Side-chain edits to a minibinder against a DUF718 domain-containing protein

The starting design was a 63-residue minibinder with three helices, set against a DUF718 domain-containing protein from Pseudomonadota. Every structure and binding outcome here was computed, and none was measured.

Target sequence: MAKFMNVVRTTVKADCHDEFLEHHSKLSKYDGLLSQFLIQTGDYSYCFVAIWESESDLIKARPLMIEFLNAVRHMMEEISPELGVTDPVSGPVIFEQ

Starting design: MTLEELFEEIRNAMPFSGKEEVEEAFERFERRLPTEEMTPEVREIAGKAVRLKAIFRRQYGLN

In silico complex, binder last:
Amino acid sequence: MAKFMNVVRTTVKADCHDEFLEHHSKLSKYDGLLSQFLIQTGDYSYCFVAIWESESDLIKARPLMIEFLNAVRHMMEEISPELGVTDPVSGPVIFEQ
Amino acid sequence: MTLEELFEEIRNAMPFSGKEEVEEAFERFERRLPTEEMTPEVREIAGKAVRLKAIFRRQYGLN
């Protein structure tokens, strides 16, 4: 089975910036999680990237990851009514070097 | 499950699932929608789902 990557873009409210970063210092390890990163793409813009052994490992972790996300929703800016506070994309890894 | 909860399932699937799981979440929402009374609230959620599906299809190159 292919490795799987999930990517989530967010913008953090300016007055929640330190709290947001503090929360991410507490990220848990999950079974099948190979790597996770928080990259900064702007002054208050971030992109969370996680690489999994398989899509099924991500799906098994999903309830805990939703719980993690719910704890920080109030710190993030709404992107649009339909997306809410996250702009996600995910897919299988088709090339790795 | 309420229609709103089914919509939230789509939003929760997108960051934490692949294309097929997200498609299934849309299907569950879309099967339920015709059974709902078309209140202003239901119309708003349906509109959000249409726009969210457009974003999803663009991200994965679907037509």

On the binder's first helix, Phe16 lay against a helical patch of target Leu58, Arg62, Met65, Ile66 and Leu69, while Met14 and Pro15 met target Pro88 on a strand. In the following binder loop, Ser17 hydrogen-bonded to target Arg62 and Ser90, and Gly18 to target Glu55. The binder's third helix covered the target loop from Pro81 to Leu83 and brought its Tyr60 to target Ser90.

Trial 1, P15W, left the predicted ranking about level. Tryptophan kept the backbone hydrogen bond to target Asn6 and the contact with Pro88, and also reached target Val8, Leu69 and Thr86. Losses elsewhere, including the bond from binder Asn12 to target Arg73, may have offset the extra packing. The edit was not kept.

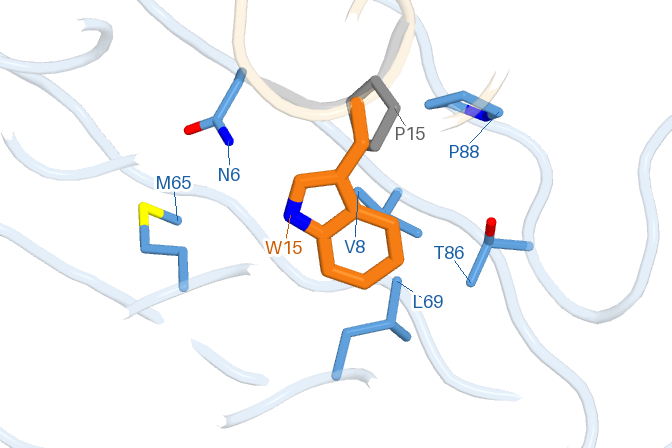
P15W near target Asn6, Val8, Leu69 and Pro88, with the old side chain gray, the new one orange and target residues blue. Dashes in these pictures mark polar contacts in a single prediction; only those that persist from model to model count as bonds in the text.

Trial 2, K48M, made little difference to predicted affinity and was set aside. Methionine rested on target Pro81 and Glu82 as lysine had, suggesting that this third-helix contact depended little on charge.

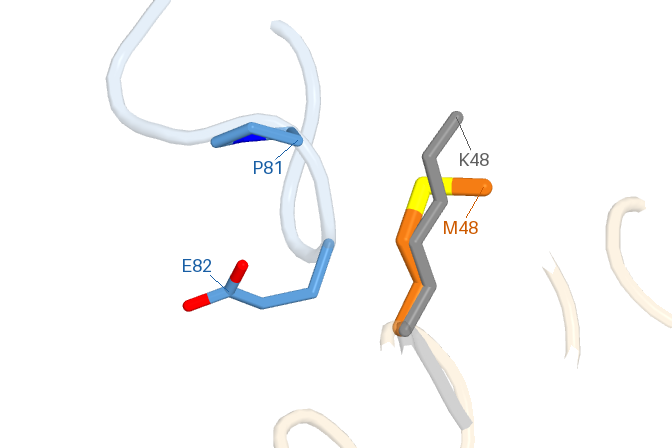
K48M beside target Pro81 and Glu82.

In trial 3, R11L/I55L ranked lower and was dropped. Binder Arg11 had touched target Leu83, and binder Ile55 had touched target Glu82 and Leu83. The edited binder could not be placed reliably, so its contacts offered no explanation, and neither edit could be singled out.

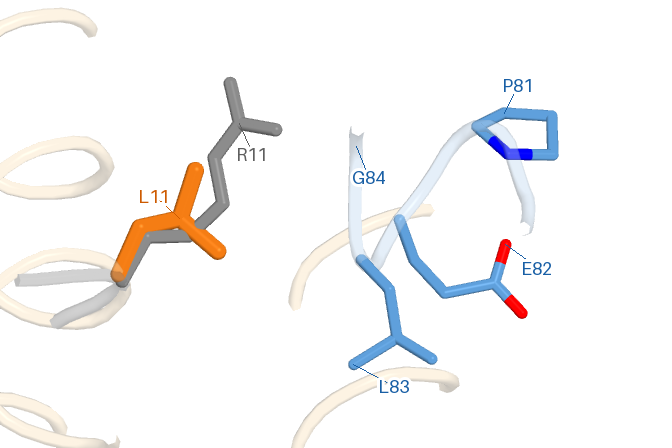
R11L by the target loop from Pro81 to Gly84.

With M14R in trial 4, predicted affinity rose. Arginine preserved methionine's packing on target Pro88 and added a hydrogen bond to that residue's backbone, while binder Arg11 gained one to the backbone of target Pro81. A long side chain ending in a donor probably suited a strand offering both a nonpolar ring and an available carbonyl. This became the best design so far.

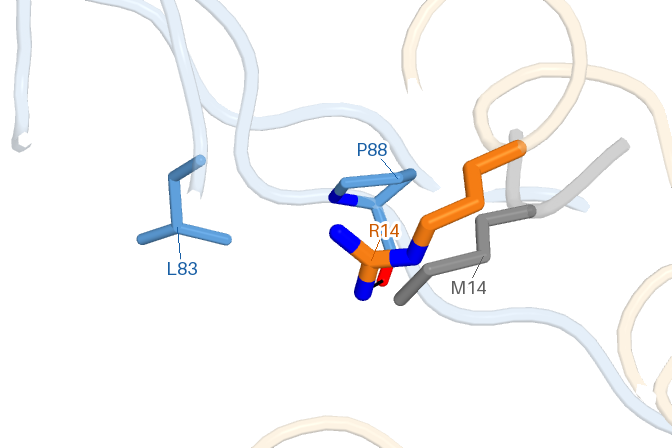
M14R beside target Leu83 and Pro88.

Trial 5, R11Y, came out about even with the best design so far. Tyrosine retained arginine's contacts with target Leu83 and the Pro81 backbone, and added packing and a backbone bond at target Glu82. Binder Tyr60 meanwhile lost its packing on target Ser90, possibly cancelling any gain. The binder kept Arg11.

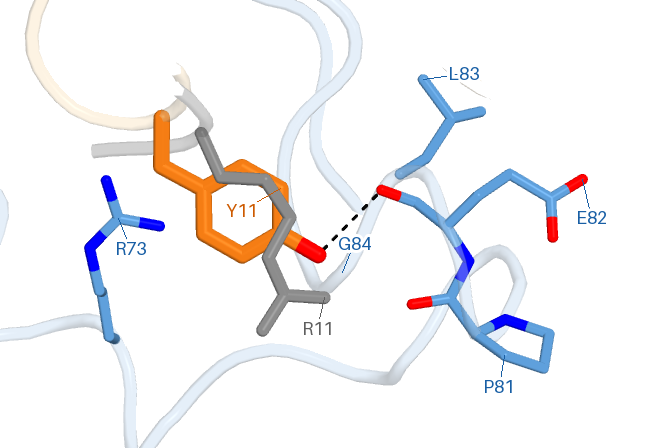
R11Y with target Arg73, Pro81, Glu82 and Leu83.

Trial 6, R11F/S17Y, came out far behind in the prediction and was discarded. No dependable placement emerged. Phenylalanine cannot donate arginine's hydrogen bond to target Pro81, and tyrosine may have been too large where serine had bonded to target Arg62, but the two effects could not be separated.

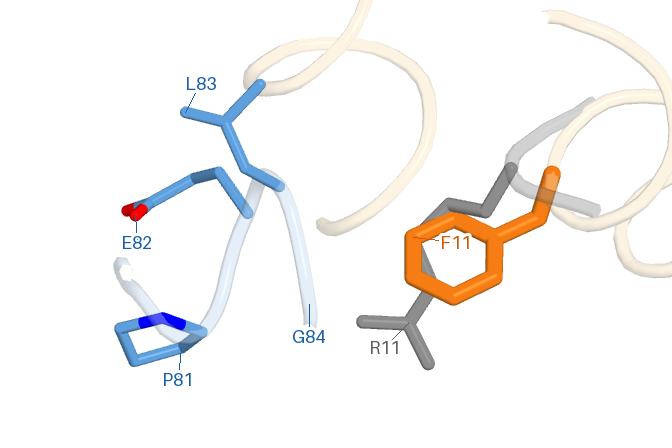
R11F near target Pro81, Glu82, Leu83 and Gly84.

In trial 7, R14M/K48R was predicted to diminish binding. Restoring methionine removed the hydrogen bond to the backbone of target Pro88, whereas binder Arg48 met target Pro81 and Glu82 much as lysine had. Given trial 4, the reversion was the likelier cause. Neither edit went forward.

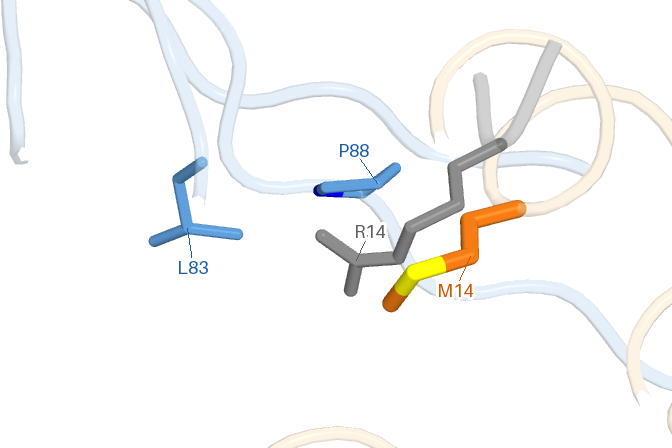
R14M next to target Leu83 and Pro88.

Trial 8 repeated K48M, now with Arg14 in the binder, and predicted affinity again held roughly steady. Contact with target Pro81 and Glu82 was unchanged, and the lysine stayed.

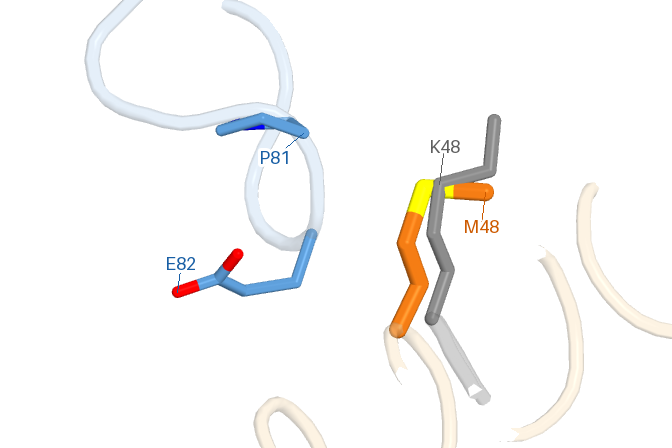
K48M with target Pro81 and Glu82.

Trial 9, E21M, ranked higher and became the best design so far. This second-helix position exchanged a salt bridge with target Arg62 for packing against target Ile59. Covering that nonpolar side chain may have been worth more here than the charge pair.

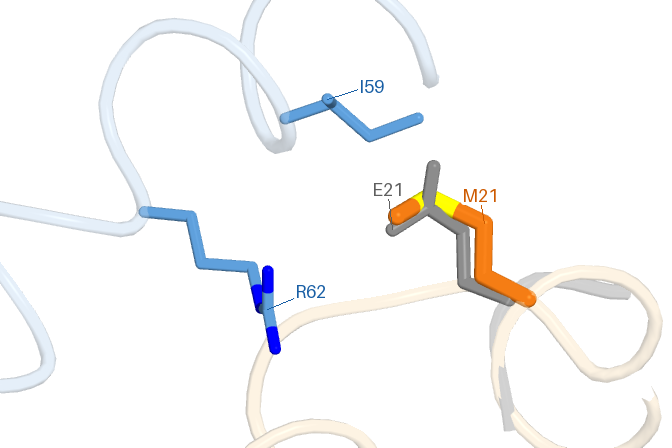
E21M beside target Ile59 and Arg62.

In trial 10, N12Y/P15A was predicted to boost binding, and both edits were carried forward. Binder Tyr12 stayed on target Ile66 but gave up asparagine's hydrogen bond to target Arg73, which now formed a salt bridge with binder Glu8. Alanine preserved proline's backbone bond to target Asn6 and its contact with target Pro88. Binder Arg11 also engaged target Glu82 and Leu83 more fully. The gain could not be assigned to either edit alone.

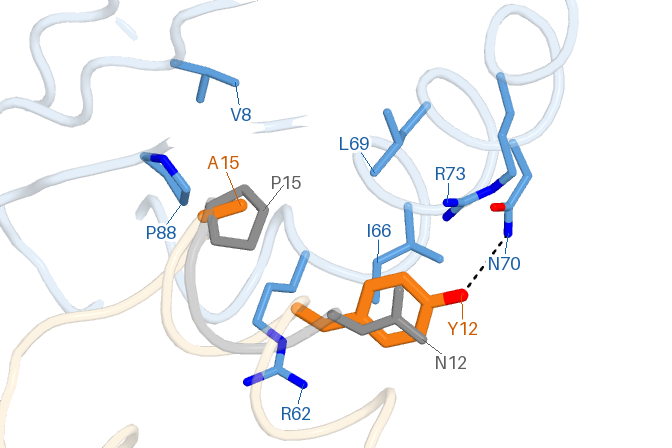
N12Y/P15A among target Val8, Ile66, Leu69, Arg73 and Pro88.

Trial 11 made G18E, and predicted affinity fell sharply. The backbone bond to target Glu55 survived, but the new side chain lay against target Phe4 and Glu55, bringing negative charges together. Binder Glu8 lost its salt bridge, and binder Phe16 left target Leu69. Repulsion and added bulk plausibly disturbed the loop, and glycine was retained.

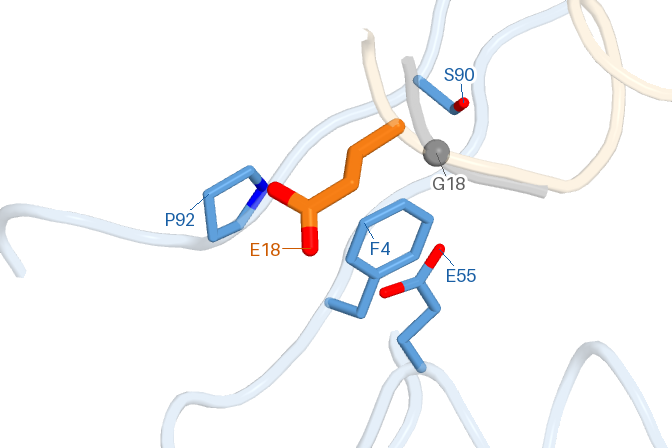
G18E near target Phe4, Glu55 and Ser90.

Trial 12, Y60I, ranked lower and was not adopted. Tyrosine had lain against target Val89 and Ser90 and hydrogen-bonded to the serine's backbone and side chain. Isoleucine, shorter and without a hydroxyl, made no lasting contact, which probably loosened this end of the third helix from the target strand.

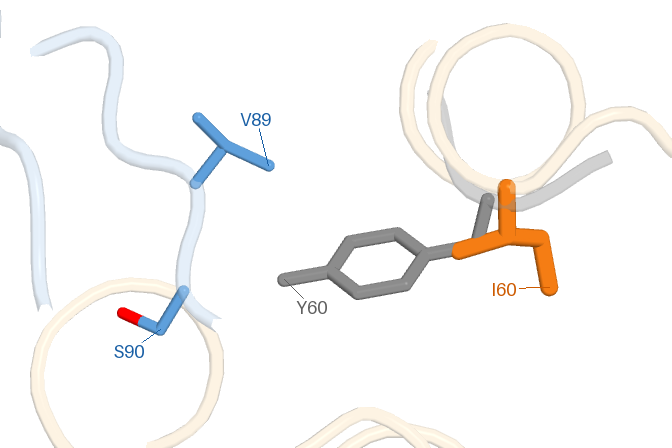
Y60I by target Val89 and Ser90.

In trial 13, F7L/M21E came out ahead in the prediction, giving a new best design so far. Binder Phe7 had only grazed target Glu82, and leucine had no consistent partner. The restored Glu21 both packed on target Ile59 and paired with target Arg62, whereas just before trial 9 it had made only the salt bridge. Binder Tyr12 also reached target Leu69, and binder Ser17 regained its bond to target Arg62. Having packing and charge pairing together could explain the apparent reversal, although F7L may have contributed.

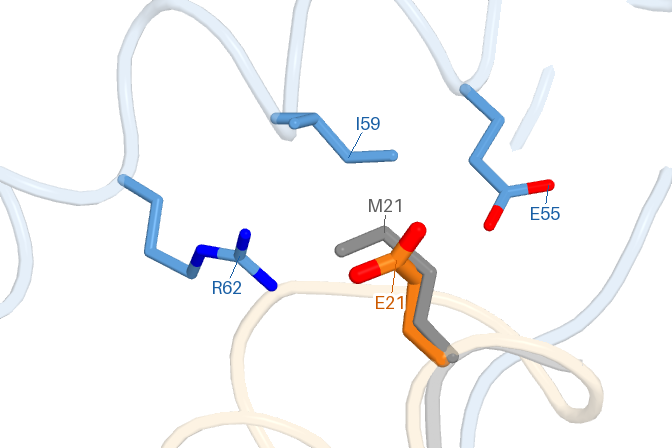
M21E with target Glu55, Ile59 and Arg62.

Trial 14, E8M/L52G, ranked far lower and was dropped. Methionine only brushed target Arg73, where glutamate had formed a salt bridge. Glycine gave up leucine's packing on target Leu83, scarcely reached target Glu82, and may also have weakened the binder's third helix. Either edit, or both, could have driven the decline.

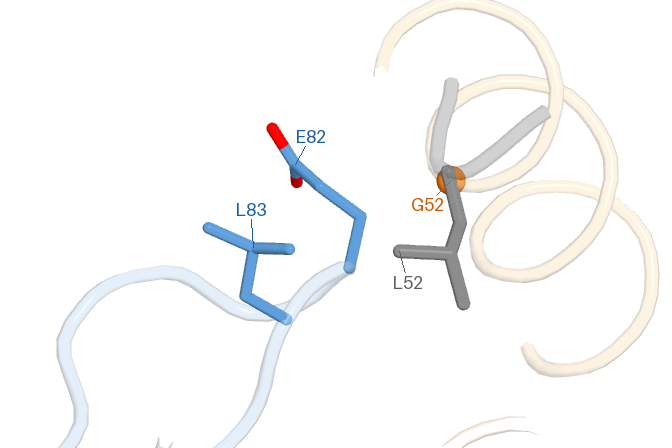
L52G beside target Glu82 and Leu83.

With R51W in trial 15, predicted affinity fell. Tryptophan covered target Glu82 and Leu83 but could not replace arginine's salt bridge to Glu82, and binder Arg14 and Ser17 lost their hydrogen bonds to the target strand. The added nonpolar surface apparently did not compensate, and arginine stayed.

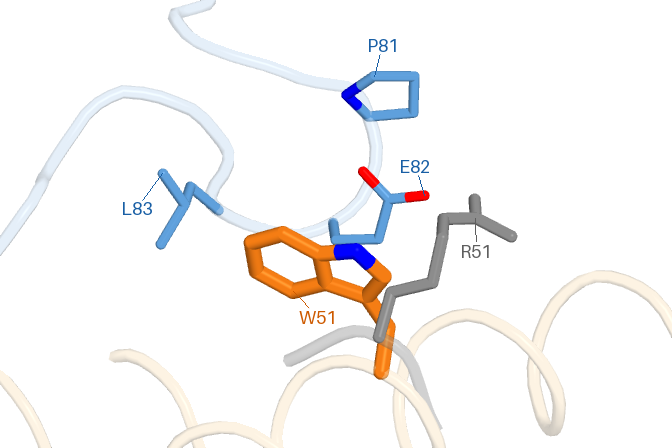
R51W against target Pro81, Glu82 and Leu83.

Trial 16, S17M, was predicted to diminish binding greatly and was rejected. Methionine kept the backbone bond to target Ser90 and lay against target Ile59 and Arg62, but serine's hydrogen bond to Arg62 disappeared. That arginine switched its salt bridge from binder Glu21 to binder Glu9, and Glu21 ended up near the like-charged target Glu55. The larger side chain seems to have upset a polar network.

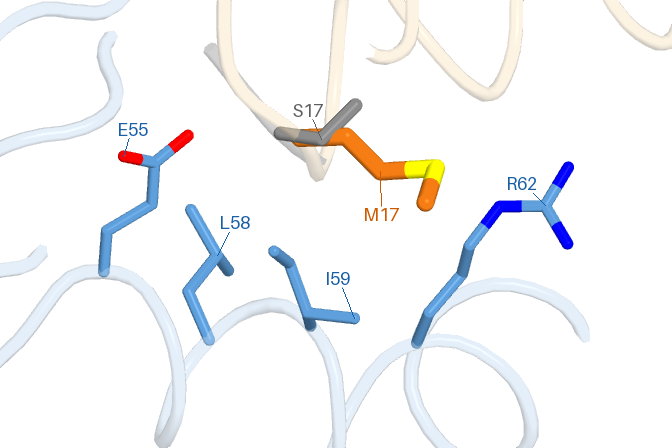
S17M among target Glu55, Leu58, Ile59 and Arg62.

Trial 17, R14L/Y60L, came out behind in the prediction and was not kept. Binder Leu14 still touched target Pro88 but made no bond to its backbone, and binder Leu60 lost tyrosine's hold on target Val89 and Ser90. These losses agreed with trials 4 and 12, though their shares here were unknown.

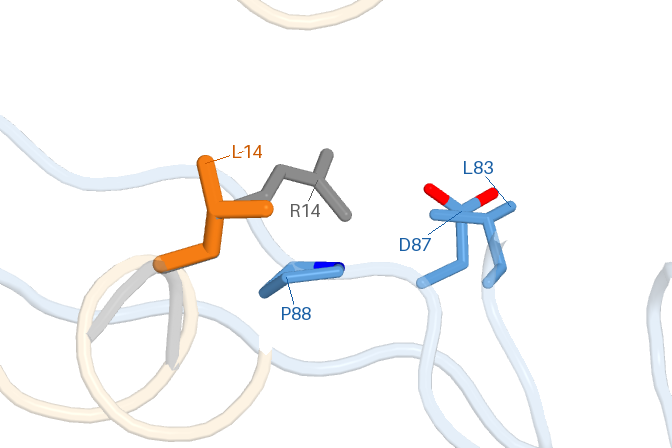
R14L near target Leu83, Asp87 and Pro88.

The best design overall came from trial 13 and carried F7L/N12Y/M14R/P15A, with position 21 back at glutamate. It ranked far higher than the start, and its interface was predicted with confidence.

Final design: MTLEELLEEIRYARAFSGKEEVEEAFERFERRLPTEEMTPEVREIAGKAVRLKAIFRRQYGLN

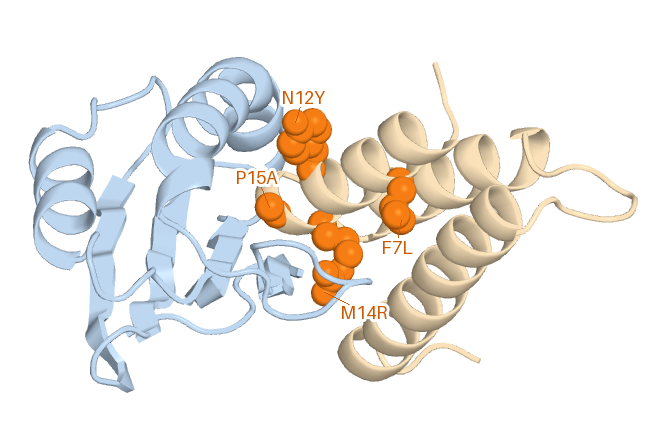
The whole final complex, with the target pale blue, the binder pale orange and side chains that differ from the start as orange spheres.

On the target's helical face, the predictions favored nonpolar packing bordered by acidic partners for its arginines. Binder Phe16, never edited, covered target Met65, Ile66 and Leu69, with binder Tyr12 alongside and hydrogen-bonded to target Asn70. Binder Glu8 paired with target Arg73, though positions 8 and 12 were only changed together with other edits. Binder position 21 appeared to benefit from reaching target Ile59, whether as methionine or as a glutamate that also paired with target Arg62.

Along the target strand from Pro88 to Ser90, the predictions favored side chains that both pack and hydrogen-bond, namely binder Arg14 and Tyr60, over purely nonpolar ones. At target Glu82 and Leu83, they favored a positive charge at binder position 51 and, less certainly, leucine at 52 and a hydrogen-bond donor, arginine or tyrosine, at 11. Binder positions 15 and 48 were more tolerant. The clearest things to avoid lay in the binder's loop, where the predictions favored keeping Ser17 small and polar and keeping Gly18, with no bulky acidic side chain beside target Glu55.